Q: The target is a cupin domain-containing protein from Vagococcus carniphilus, and the binder is a nanobody.

Target sequence: MKSCKYHSHARQEEFFLILQGTATLRYDGEEYPVKKGDFVAKPAGKQHAHQFINSGVEILEILDVGLNVANDITYYPDEGVYYLPDEEKVFSKQGELKEWTSEPNE

Starting nanobody: EVQLLESGGGLVQPGGSLRLSCAASGRTSSIYLMGWFRQAPGKGREFVATILWSDGSTYYGDSVKGRFTISRDNSKNTAYLQMNSLRAEDTAVYYCAAALLFLSYFLSESTYPYWGQGTQVTVSS

Backbone model:
Amino acid sequence: MKSCKYHSHARQEEFFLILQGTATLRYDGEEYPVKKGDFVAKPAGKQHAHQFINSGVEILEILDVGLNVANDITYYPDEGVYYLPDEEKVFSKQGELKEWTSEPNE
Amino acid sequence: EVQLLESGGGLVQPGGSLRLSCAASGRTSSIYLMGWFRQAPGKGREFVATILWSDGSTYYGDSVKGRFTISRDNSKNTAYLQMNSLRAEDTAVYYCAAALLFLSYFLSESTYPYWGQGTQVTVSS
């Protein structure tokens, strides 16, 4: 059984259609059963992370439709990682600079 | 989280009209659907109507289609249920509910994690 990591997109909205199998959908702190023929539409945003976990014995097959958007950011809450697809770069949350500012120096 | 507060319930004669309001507060930017269920005494909750927050698409239960209209005011984070041609069988506690995503089984109360406390609607002579 394979599942995608629990993640969100800053700008991309997504639509899913379950083509085969059954899954548990983790979304925003809740769990939802889904099966063949079910759809899910979800908004973009860091707080709207999702994950499908295969809950059955069959191969889980999902059609995933998302808008292509430039300058998107993918966040993986369980790993504490930001992925910048356009830059093909991955950053740890632990690398956050809390005190930096773009304000001019005198 | 999301808090929901209903208002507008009351006593009305058969054939009359009532408008319910549901004001959302808290994490309102996460709301995808906002809608109404109702529960008559001794019965389970019945789907009444829901509205897709982004584009205003509406969905109605068969028993209210053509008589009830759901609408929204995004600037006030408020949904409205206009109930016309009311009948005795519309007597129930009406609950506002909010969902954070759009599932194919959105007629089921299980897709709505957030609920108001309910407002009584009574249709009687």
């Amino acid at each position: 059984m394979k599942s995608c990591k629990y993640h969100s997109h800053a700008r991309q909205e997504e639509f899913f259609l379950i083509l085969q199998g059954t899954a548990t959908l983790r979304y925003d702190g809740e769990e939802y059963p889904v099966k063949k023929g079910d759809f899910v539409a979800k908004p973009a945003g860091k707080q709207h992370a999702h994950q499908f976990i295969n809950s059955g014995v069959e191969i889980l097959e999902i059609l995933d439709v998302g808008l292509n958007v430039a300058n998107d950011i993918t966040y993986y809450p369980d790993e504490g990682v930001y992925y910048l697809p356009d830059e093909e770069k991955v950053f740890s949350k632990q690398g956050e600079l809390k005190e930096w500012t773009s304000e001019p120096n005198e | 989280e999301v808090q929901l507060l209903e208002s507008g319930g009351g006593l009305v004669q058969p054939g009359g009209s009532l408008r319910l309001s549901c004001a959302a507060s808290g994490r309102t930017s996460s709301i995808y659907l906002m809608g109404w269920f109702r529960q008559a005494p001794g019965k389970g909750r019945e789907f009444v109507a829901t509205i897709l927050w982004s584009d205003g698409s509406t969905y109605y239960g068969d028993s209210v289609k053509g008589r009830f209209t759901i609408s929204r005011d995004n600037s006030k984070n408020t949904a409205y249920l206009q109930m016309n041609s009311l009948r005795a069988e519309d007597t129930a506690v009406y609950y506002c509910a909010a969902a954070l995503l759009f599932l194919s089984y959105f007629l089921s109360e299980s897709t709505y994690p957030y609920w108001g406390q309910g407002t009584q609607v009574t249709v009687s002579s």

What does the site look like?

A: It is mostly beta strands. Numbering each chain sequentially, without an antibody scheme, the nanobody's CDR3 loop pairs its backbone at Phe102 and Ser104 with target Ala41 and Phe39. Binder Leu101 and Leu103 rest on a patch formed by target Tyr27, Tyr32 and Val40, and the target also offers acidic Asp28, Glu30 and Asp38. The binder has its own Tyr32, in CDR1; mutations always refer to the binder. Every structure here, like every gain or loss, is a computational estimate rather than a measurement.

Q: With the starting design as the baseline, would R27T+L101H+S104K strengthen the grip?

A: No, the predicted grip is much weaker. In the baseline, binder Arg27 forms a salt bridge with target Asp28, Leu101 lies against target Tyr27, and Ser104 hydrogen-bonds to target Asp38. The mutant cannot be placed reliably, so its contacts are unknown.

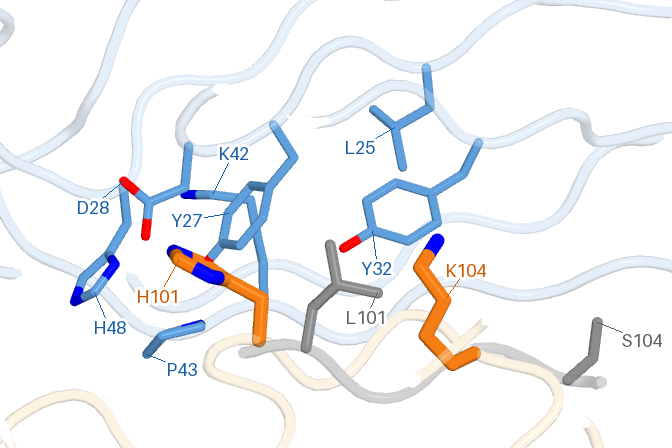
S104K and L101H laid onto the baseline pose, with old side chains gray, new ones orange, and target residues including Tyr27, Tyr32 and Lys42 blue. Throughout, dashed lines are the polar contacts of just the one model drawn; the text follows the consensus of the predictions, so the two can differ.

Q: Does L100F+F102Y+S104K leave affinity intact?

A: No, computed affinity drops sharply, and no dependable structure emerges. Binder Leu100 normally touches target Tyr27 and Asp28, and Phe102 covers target Phe39 and Ala41. The recurring lysine may fit poorly in the serine's place, but it is not tested alone.

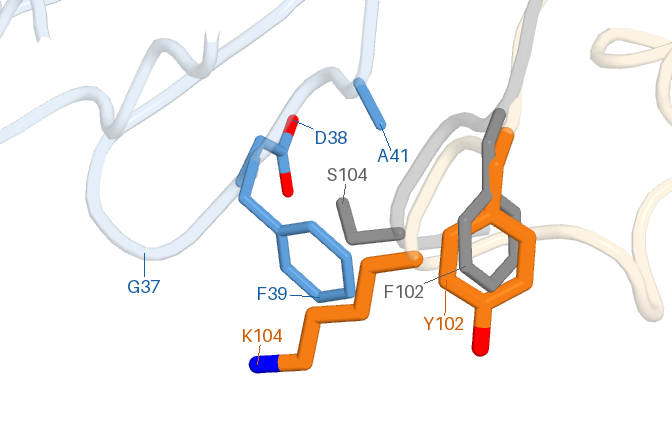
S104K and F102Y beside target Asp38, Phe39 and Ala41.

Q: Is F102P+Y105T+S110N positive, negative or null for affinity?

A: Strongly negative, by prediction, with the binding arrangement unresolved. Proline has no backbone NH, so it could disrupt pairing with target Ala41. The design also replaces binder Tyr105, which hydrogen-bonds to the target's Pro33 backbone, and Ser110, which only grazes target Tyr32.

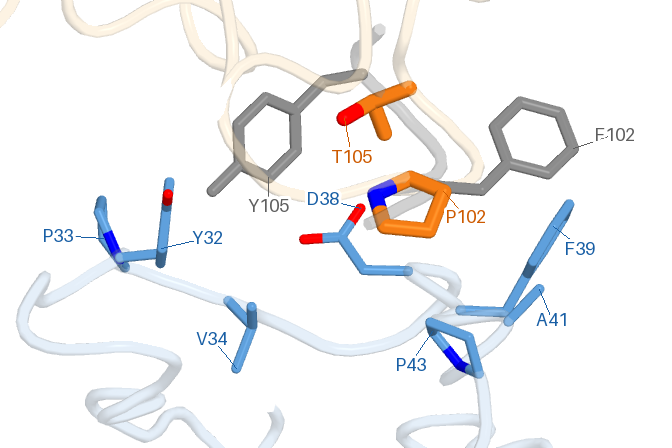
F102P and Y105T near target Pro33, Phe39 and Ala41.

Q: Does F102M+T111A strengthen the binder's hold?

A: Yes, predicted binding strengthens, and this becomes the baseline. Binder Met102 keeps the backbone bond to target Ala41 without the old ring's packing, while Ala111, like the threonine, just brushes target Tyr32. The ring seems dispensable, but these contacts do not explain the gain.

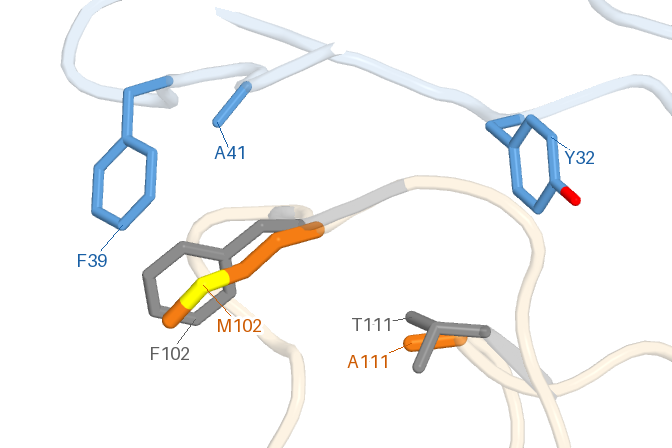
F102M and T111A with target Tyr32, Phe39 and Ala41.

Q: Would L101F+L103N tighten the grip?

A: No, the modelled grip loosens greatly. Binder Phe101 adds target Leu25 and Val40 to the leucine's current partners, Tyr27, Tyr32 and Lys42. However, binder Asn103 scarcely reaches target Tyr32 and Val40, where leucine sits snugly. A polar amide probably suits that greasy patch poorly.

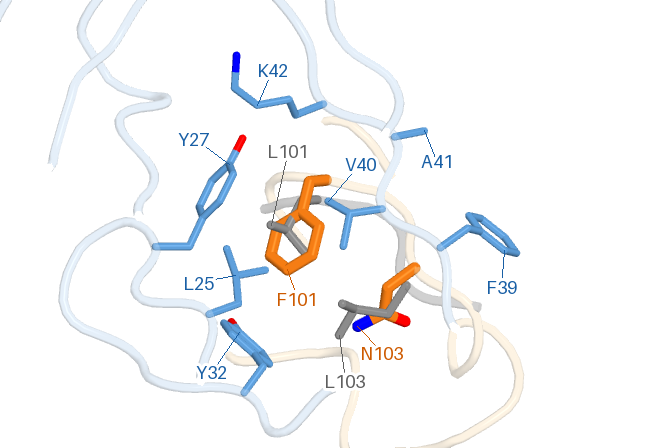
L101F and L103N among target Leu25, Tyr27, Tyr32 and Val40.

Q: Does affinity survive Y32H+S104A+Y105W?

A: No, predicted affinity falls steeply, with no trustworthy placement. Alanine lacks the hydroxyl that binder Ser104 offers target Asp38. The replaced tyrosines also contact target Pro43 and Pro33, so the cause may be shared.

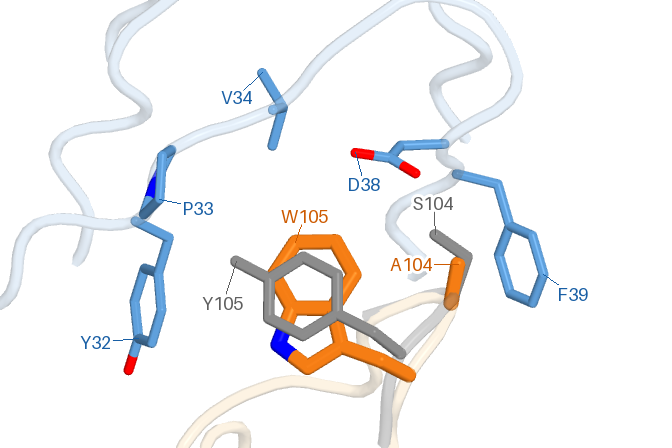
S104A and Y105W near target Pro33, Asp38 and Phe39.

Q: How does Y32H+Y105F rate for affinity?

A: Strongly negative, as computed. Binder His32 still meets target Pro43. Binder Phe105 leans on target Asp38 but loses the hydrogen bond to target Pro33, suggesting that the tyrosine hydroxyl matters, although the histidine may also contribute.

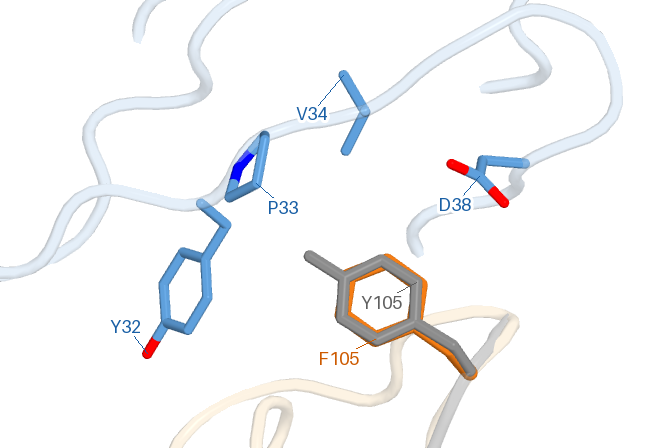
Y105F beside target Pro33, Val34 and Asp38.

Q: Does Y32N+L103F give a firmer hold?

A: No, binding is predicted to weaken. Binder Phe103 extends beyond target Tyr32 and Val40 to Leu25 and Val34. Binder Ser29 gains a backbone hydrogen bond to target Lys46, and Tyr105 meets target Asp38. Against that, Asn32 only skims target Pro43, and binder Leu100 loses its backbone bond to target Tyr27.

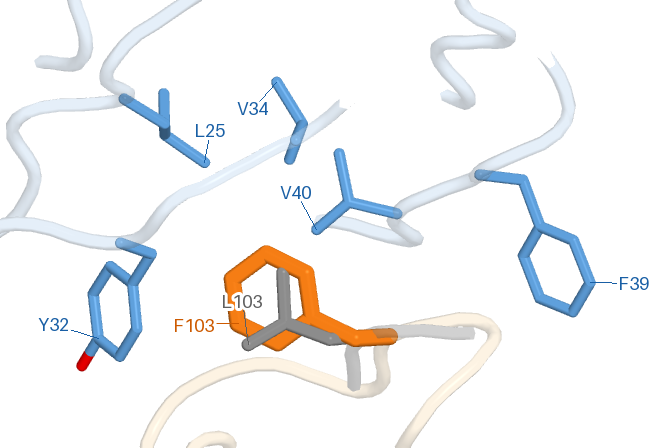
L103F among target Leu25, Tyr32, Val34 and Val40.

Q: Would R27Y+L100P+L103M strengthen the grip?

A: No, a weaker grip is expected. Binder Met103 preserves the leucine's contacts, and Pro100 keeps the backbone bond while shifting its packing from target Asp28 to Tyr27. The tyrosine replacing binder Arg27 finds no stable partner, so losing the salt bridge to target Asp28 is a plausible cost.

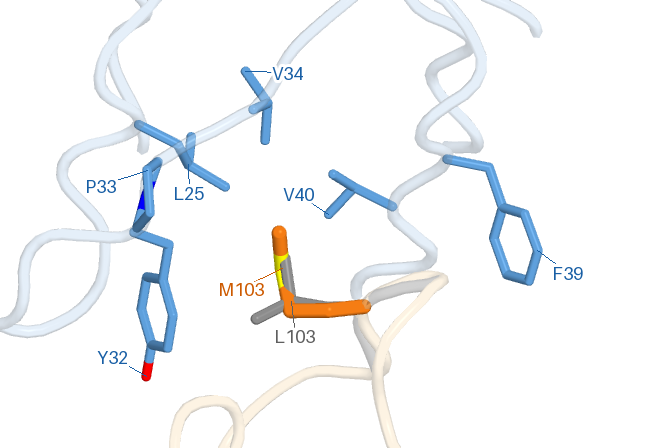
L103M beside target Tyr32 and Val40.

Q: Does L100G+Y105G leave affinity intact?

A: No, computed affinity drops heavily. Binder Gly100 retains the backbone bond to target Tyr27 but loses the packing against Asp28, and Gly105 lets go of target Pro33. A new backbone bond from binder Ser29 to target His48 apparently cannot compensate. Glycines may also make the loop too flexible.

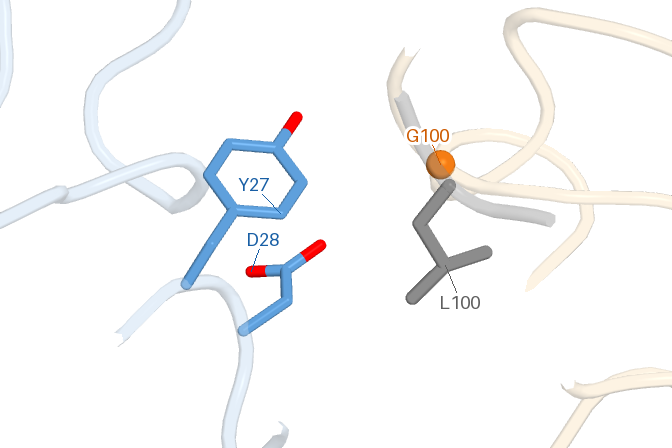
L100G beside target Tyr27 and Asp28.

Q: Is L100T+S104V positive, negative or null?

A: Very negative for predicted affinity, and the complex is too uncertain to read. Valine cannot reproduce the serine's side-chain hydrogen bond to target Asp38, and its branching might crowd the paired strands. The threonine's share is unclear.

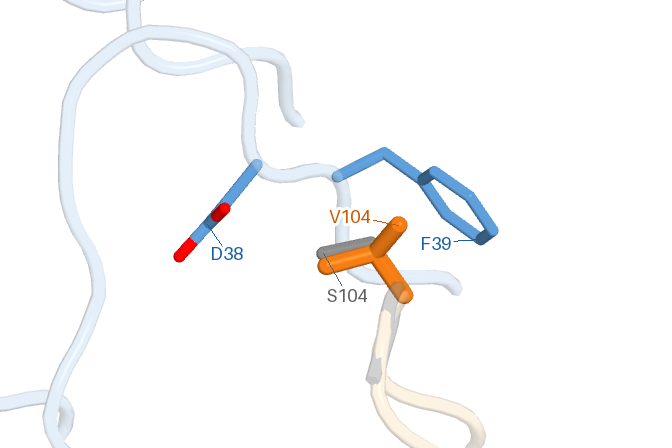
S104V beside target Asp38 and Phe39.

Q: Does Y32D+L103F+A111V strengthen the hold?

A: No, modelled binding gets weaker. Binder Phe103 again reaches target Leu25 and Val34, Asp32 stays on target Pro43, and Val111 remains peripheral. Binder Ser29 and Ile31 gain backbone bonds to target Lys46 and Tyr105 meets target Asp38, while Leu100 loses its bond to target Tyr27. A broader interface is not necessarily a better one.

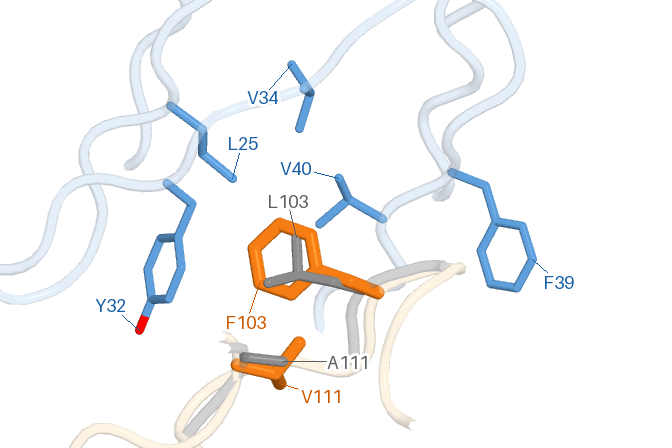
L103F and A111V with target Leu25, Tyr32, Val34 and Val40.

Q: Would R27F+L101P+L103A improve the grip?

A: No, it is predicted to weaken greatly, leaving no credible arrangement. Phenylalanine has no charge to pair with target Asp28, and replacing both leucines probably uncovers much of the hydrophobic patch.

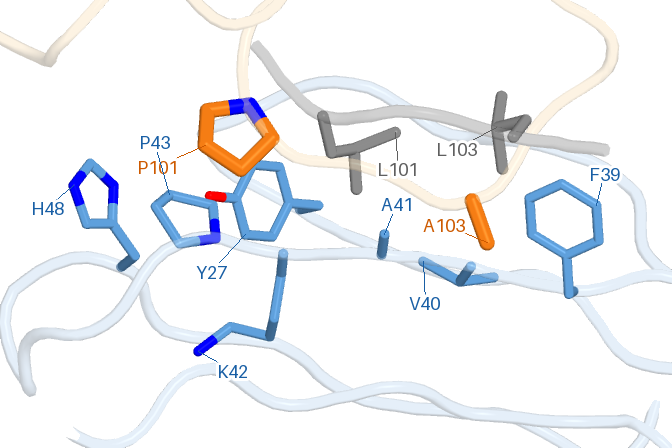
L103A and L101P laid onto the baseline pose, near target Tyr27, Val40 and Lys42.

Q: Does Y32S+S104N preserve affinity?

A: No, expected affinity is far lower. Binder Asn104 reproduces the serine's contacts with target Asp38 and Phe39, and Tyr105 gains packing against target Asp38. Binder Ser32, however, loses touch with target Pro43. The missing CDR1 ring is a likely cost, though the asparagine may share responsibility.

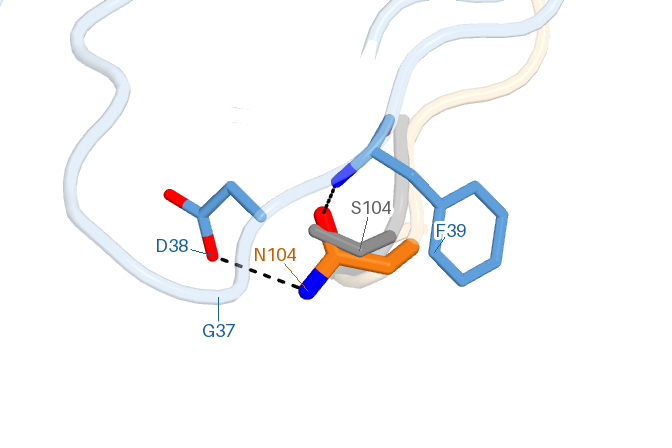
S104N beside target Gly37, Asp38 and Phe39.

Q: How does L103W+S110I+A111L rate for affinity?

A: Strongly negative, by prediction, with no reliable bound structure. Tryptophan may be too large for the place binder Leu103 fills against target Tyr32 and Val40. The other mutations add bulk at the interface's fringe, with unknown effect.

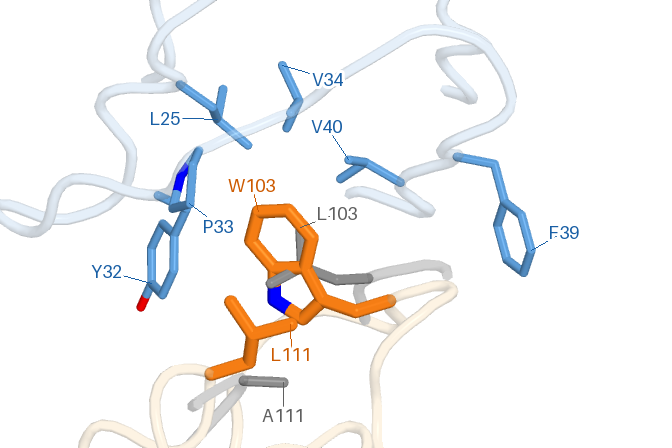
L103W and A111L near target Leu25, Tyr32, Val34 and Val40.

Q: Does L101F+M102F+Y105G strengthen the hold?

A: No, computed binding is much weaker, and the new contacts are unresolved. Binder Phe102 undoes a baseline mutation, Phe101 adds bulk where leucine meets target Tyr27, Tyr32 and Lys42, and Gly105 removes the side chain that bonds to target Pro33. Their effects cannot be separated.

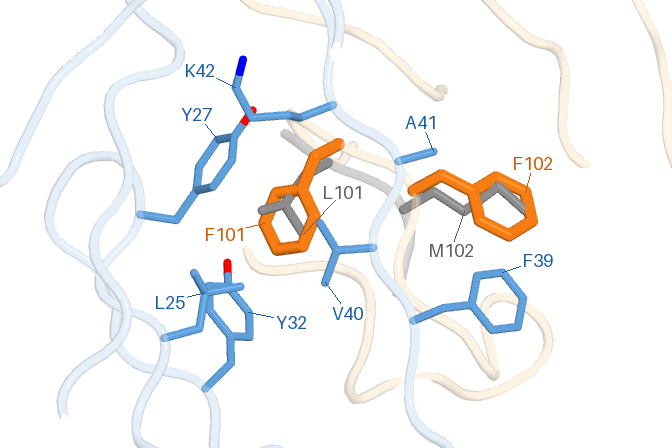
L101F and M102F among target Tyr27, Tyr32, Phe39 and Ala41.

Q: Would L103F+Y105F+Y114N tighten the grip?

A: No, the predicted grip weakens. Binder Phe103 again adds target Leu25 and Val34 to its partners. Binder Phe105 trades the hydrogen bond to target Pro33 for packing against Val34 and Asp38, and Asn114 loses a faint contact with target Glu30. The extra packing may not repay the lost hydrogen bond.

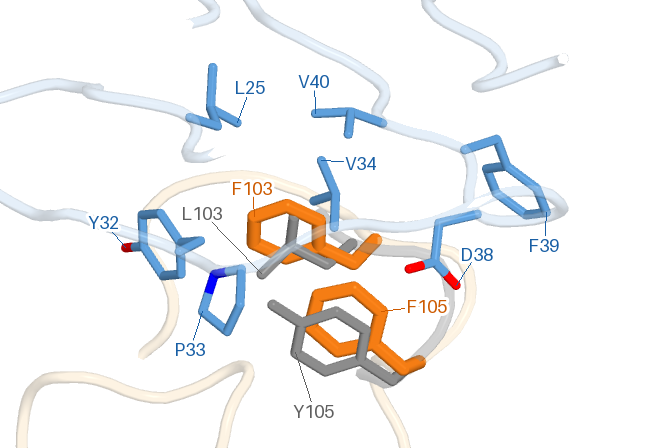
L103F and Y105F with target Leu25, Pro33, Val34 and Asp38.

Q: Does L100T+S104N leave affinity intact?

A: No, modelled affinity drops. Binder Thr100 keeps the backbone bond to target Tyr27 and replaces packing against target Asp28 with a hydrogen bond. Binder Asn104 again matches the serine's contacts. Nothing in these contacts clearly explains the decline.

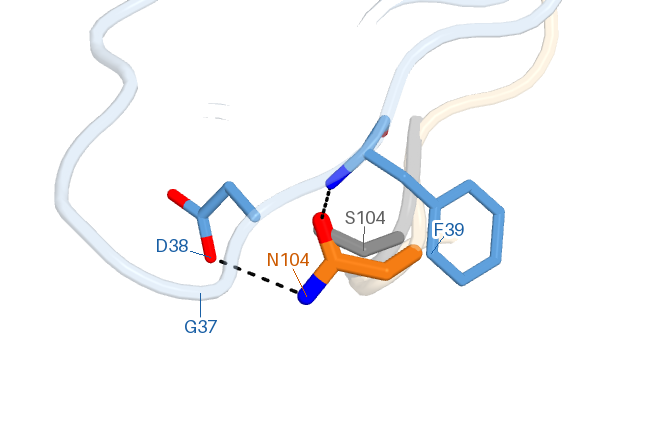
S104N next to target Gly37, Asp38 and Phe39.

Q: Is Y32F+L100K+P113V positive, negative or null?

A: Positive for predicted affinity, and it becomes the baseline. Binder Lys100 gives up the backbone bond to target Tyr27 but lies against that residue, bonds to the backbone of target Asp28, and forms salt bridges with Asp28 and Glu30. Binder Phe32 spreads from target Pro43 to Glu13, Ala41 and Lys42. Binder Val113 adds target Tyr32 to the proline's contact with Glu30, and Ser54 in CDR2 gains a hydrogen bond to target Glu13. Charge pairing and wider packing both plausibly help, but no single mutation can take the credit.

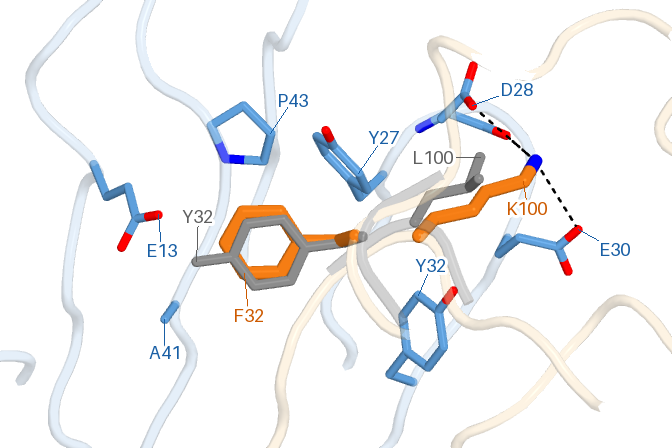
L100K and Y32F with target Glu13, Asp28, Glu30 and Pro43.

Q: Which design is best overall?

A: The one carrying Y32F+L100K+F102M+T111A+P113V. It is predicted to bind far better than the starting nanobody, with moderate confidence in the modelled interface.

Final nanobody: EVQLLESGGGLVQPGGSLRLSCAASGRTSSIFLMGWFRQAPGKGREFVATILWSDGSTYYGDSVKGRFTISRDNSKNTAYLQMNSLRAEDTAVYYCAAAKLMLSYFLSESAYVYWGQGTQVTVSS

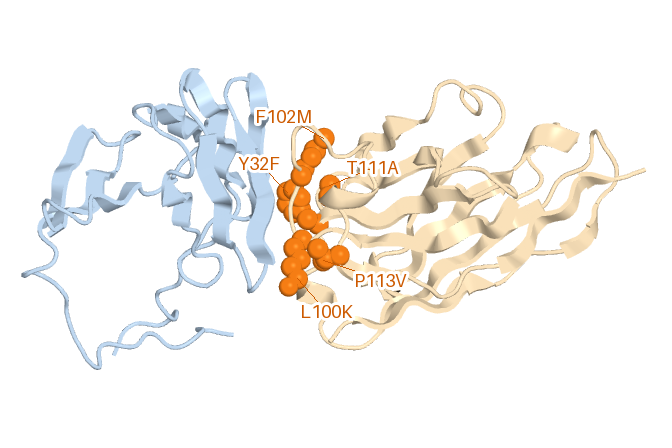
The whole final complex, with the target pale blue, the binder pale orange, and side chains that differ from the start as orange spheres.

Q: What does this target want from a binder?

A: The predictions favor a CDR3 whose backbone at positions 102 and 104 pairs with target Ala41 and Phe39, with methionine serving at 102. They favor medium-sized hydrophobic side chains, binder Leu101 and Leu103, over target Tyr27, Tyr32 and Val40, and the hydroxyls of binder Ser104 and Tyr105 for target Asp38 and Pro33. Around that core, positive binder Arg27 and Lys100 face the acidic patch of target Asp28 and Glu30, Phe32 lays a ring on target Pro43, and Val113 meets target Glu30 and Tyr32.

Designs fare worse when they put proline in the paired strand or glycine in the loop, make binder position 103 polar, tiny or aromatic, or replace Arg27, Ser104 or Tyr105. Since every design combines mutations, each of these preferences remains an inference.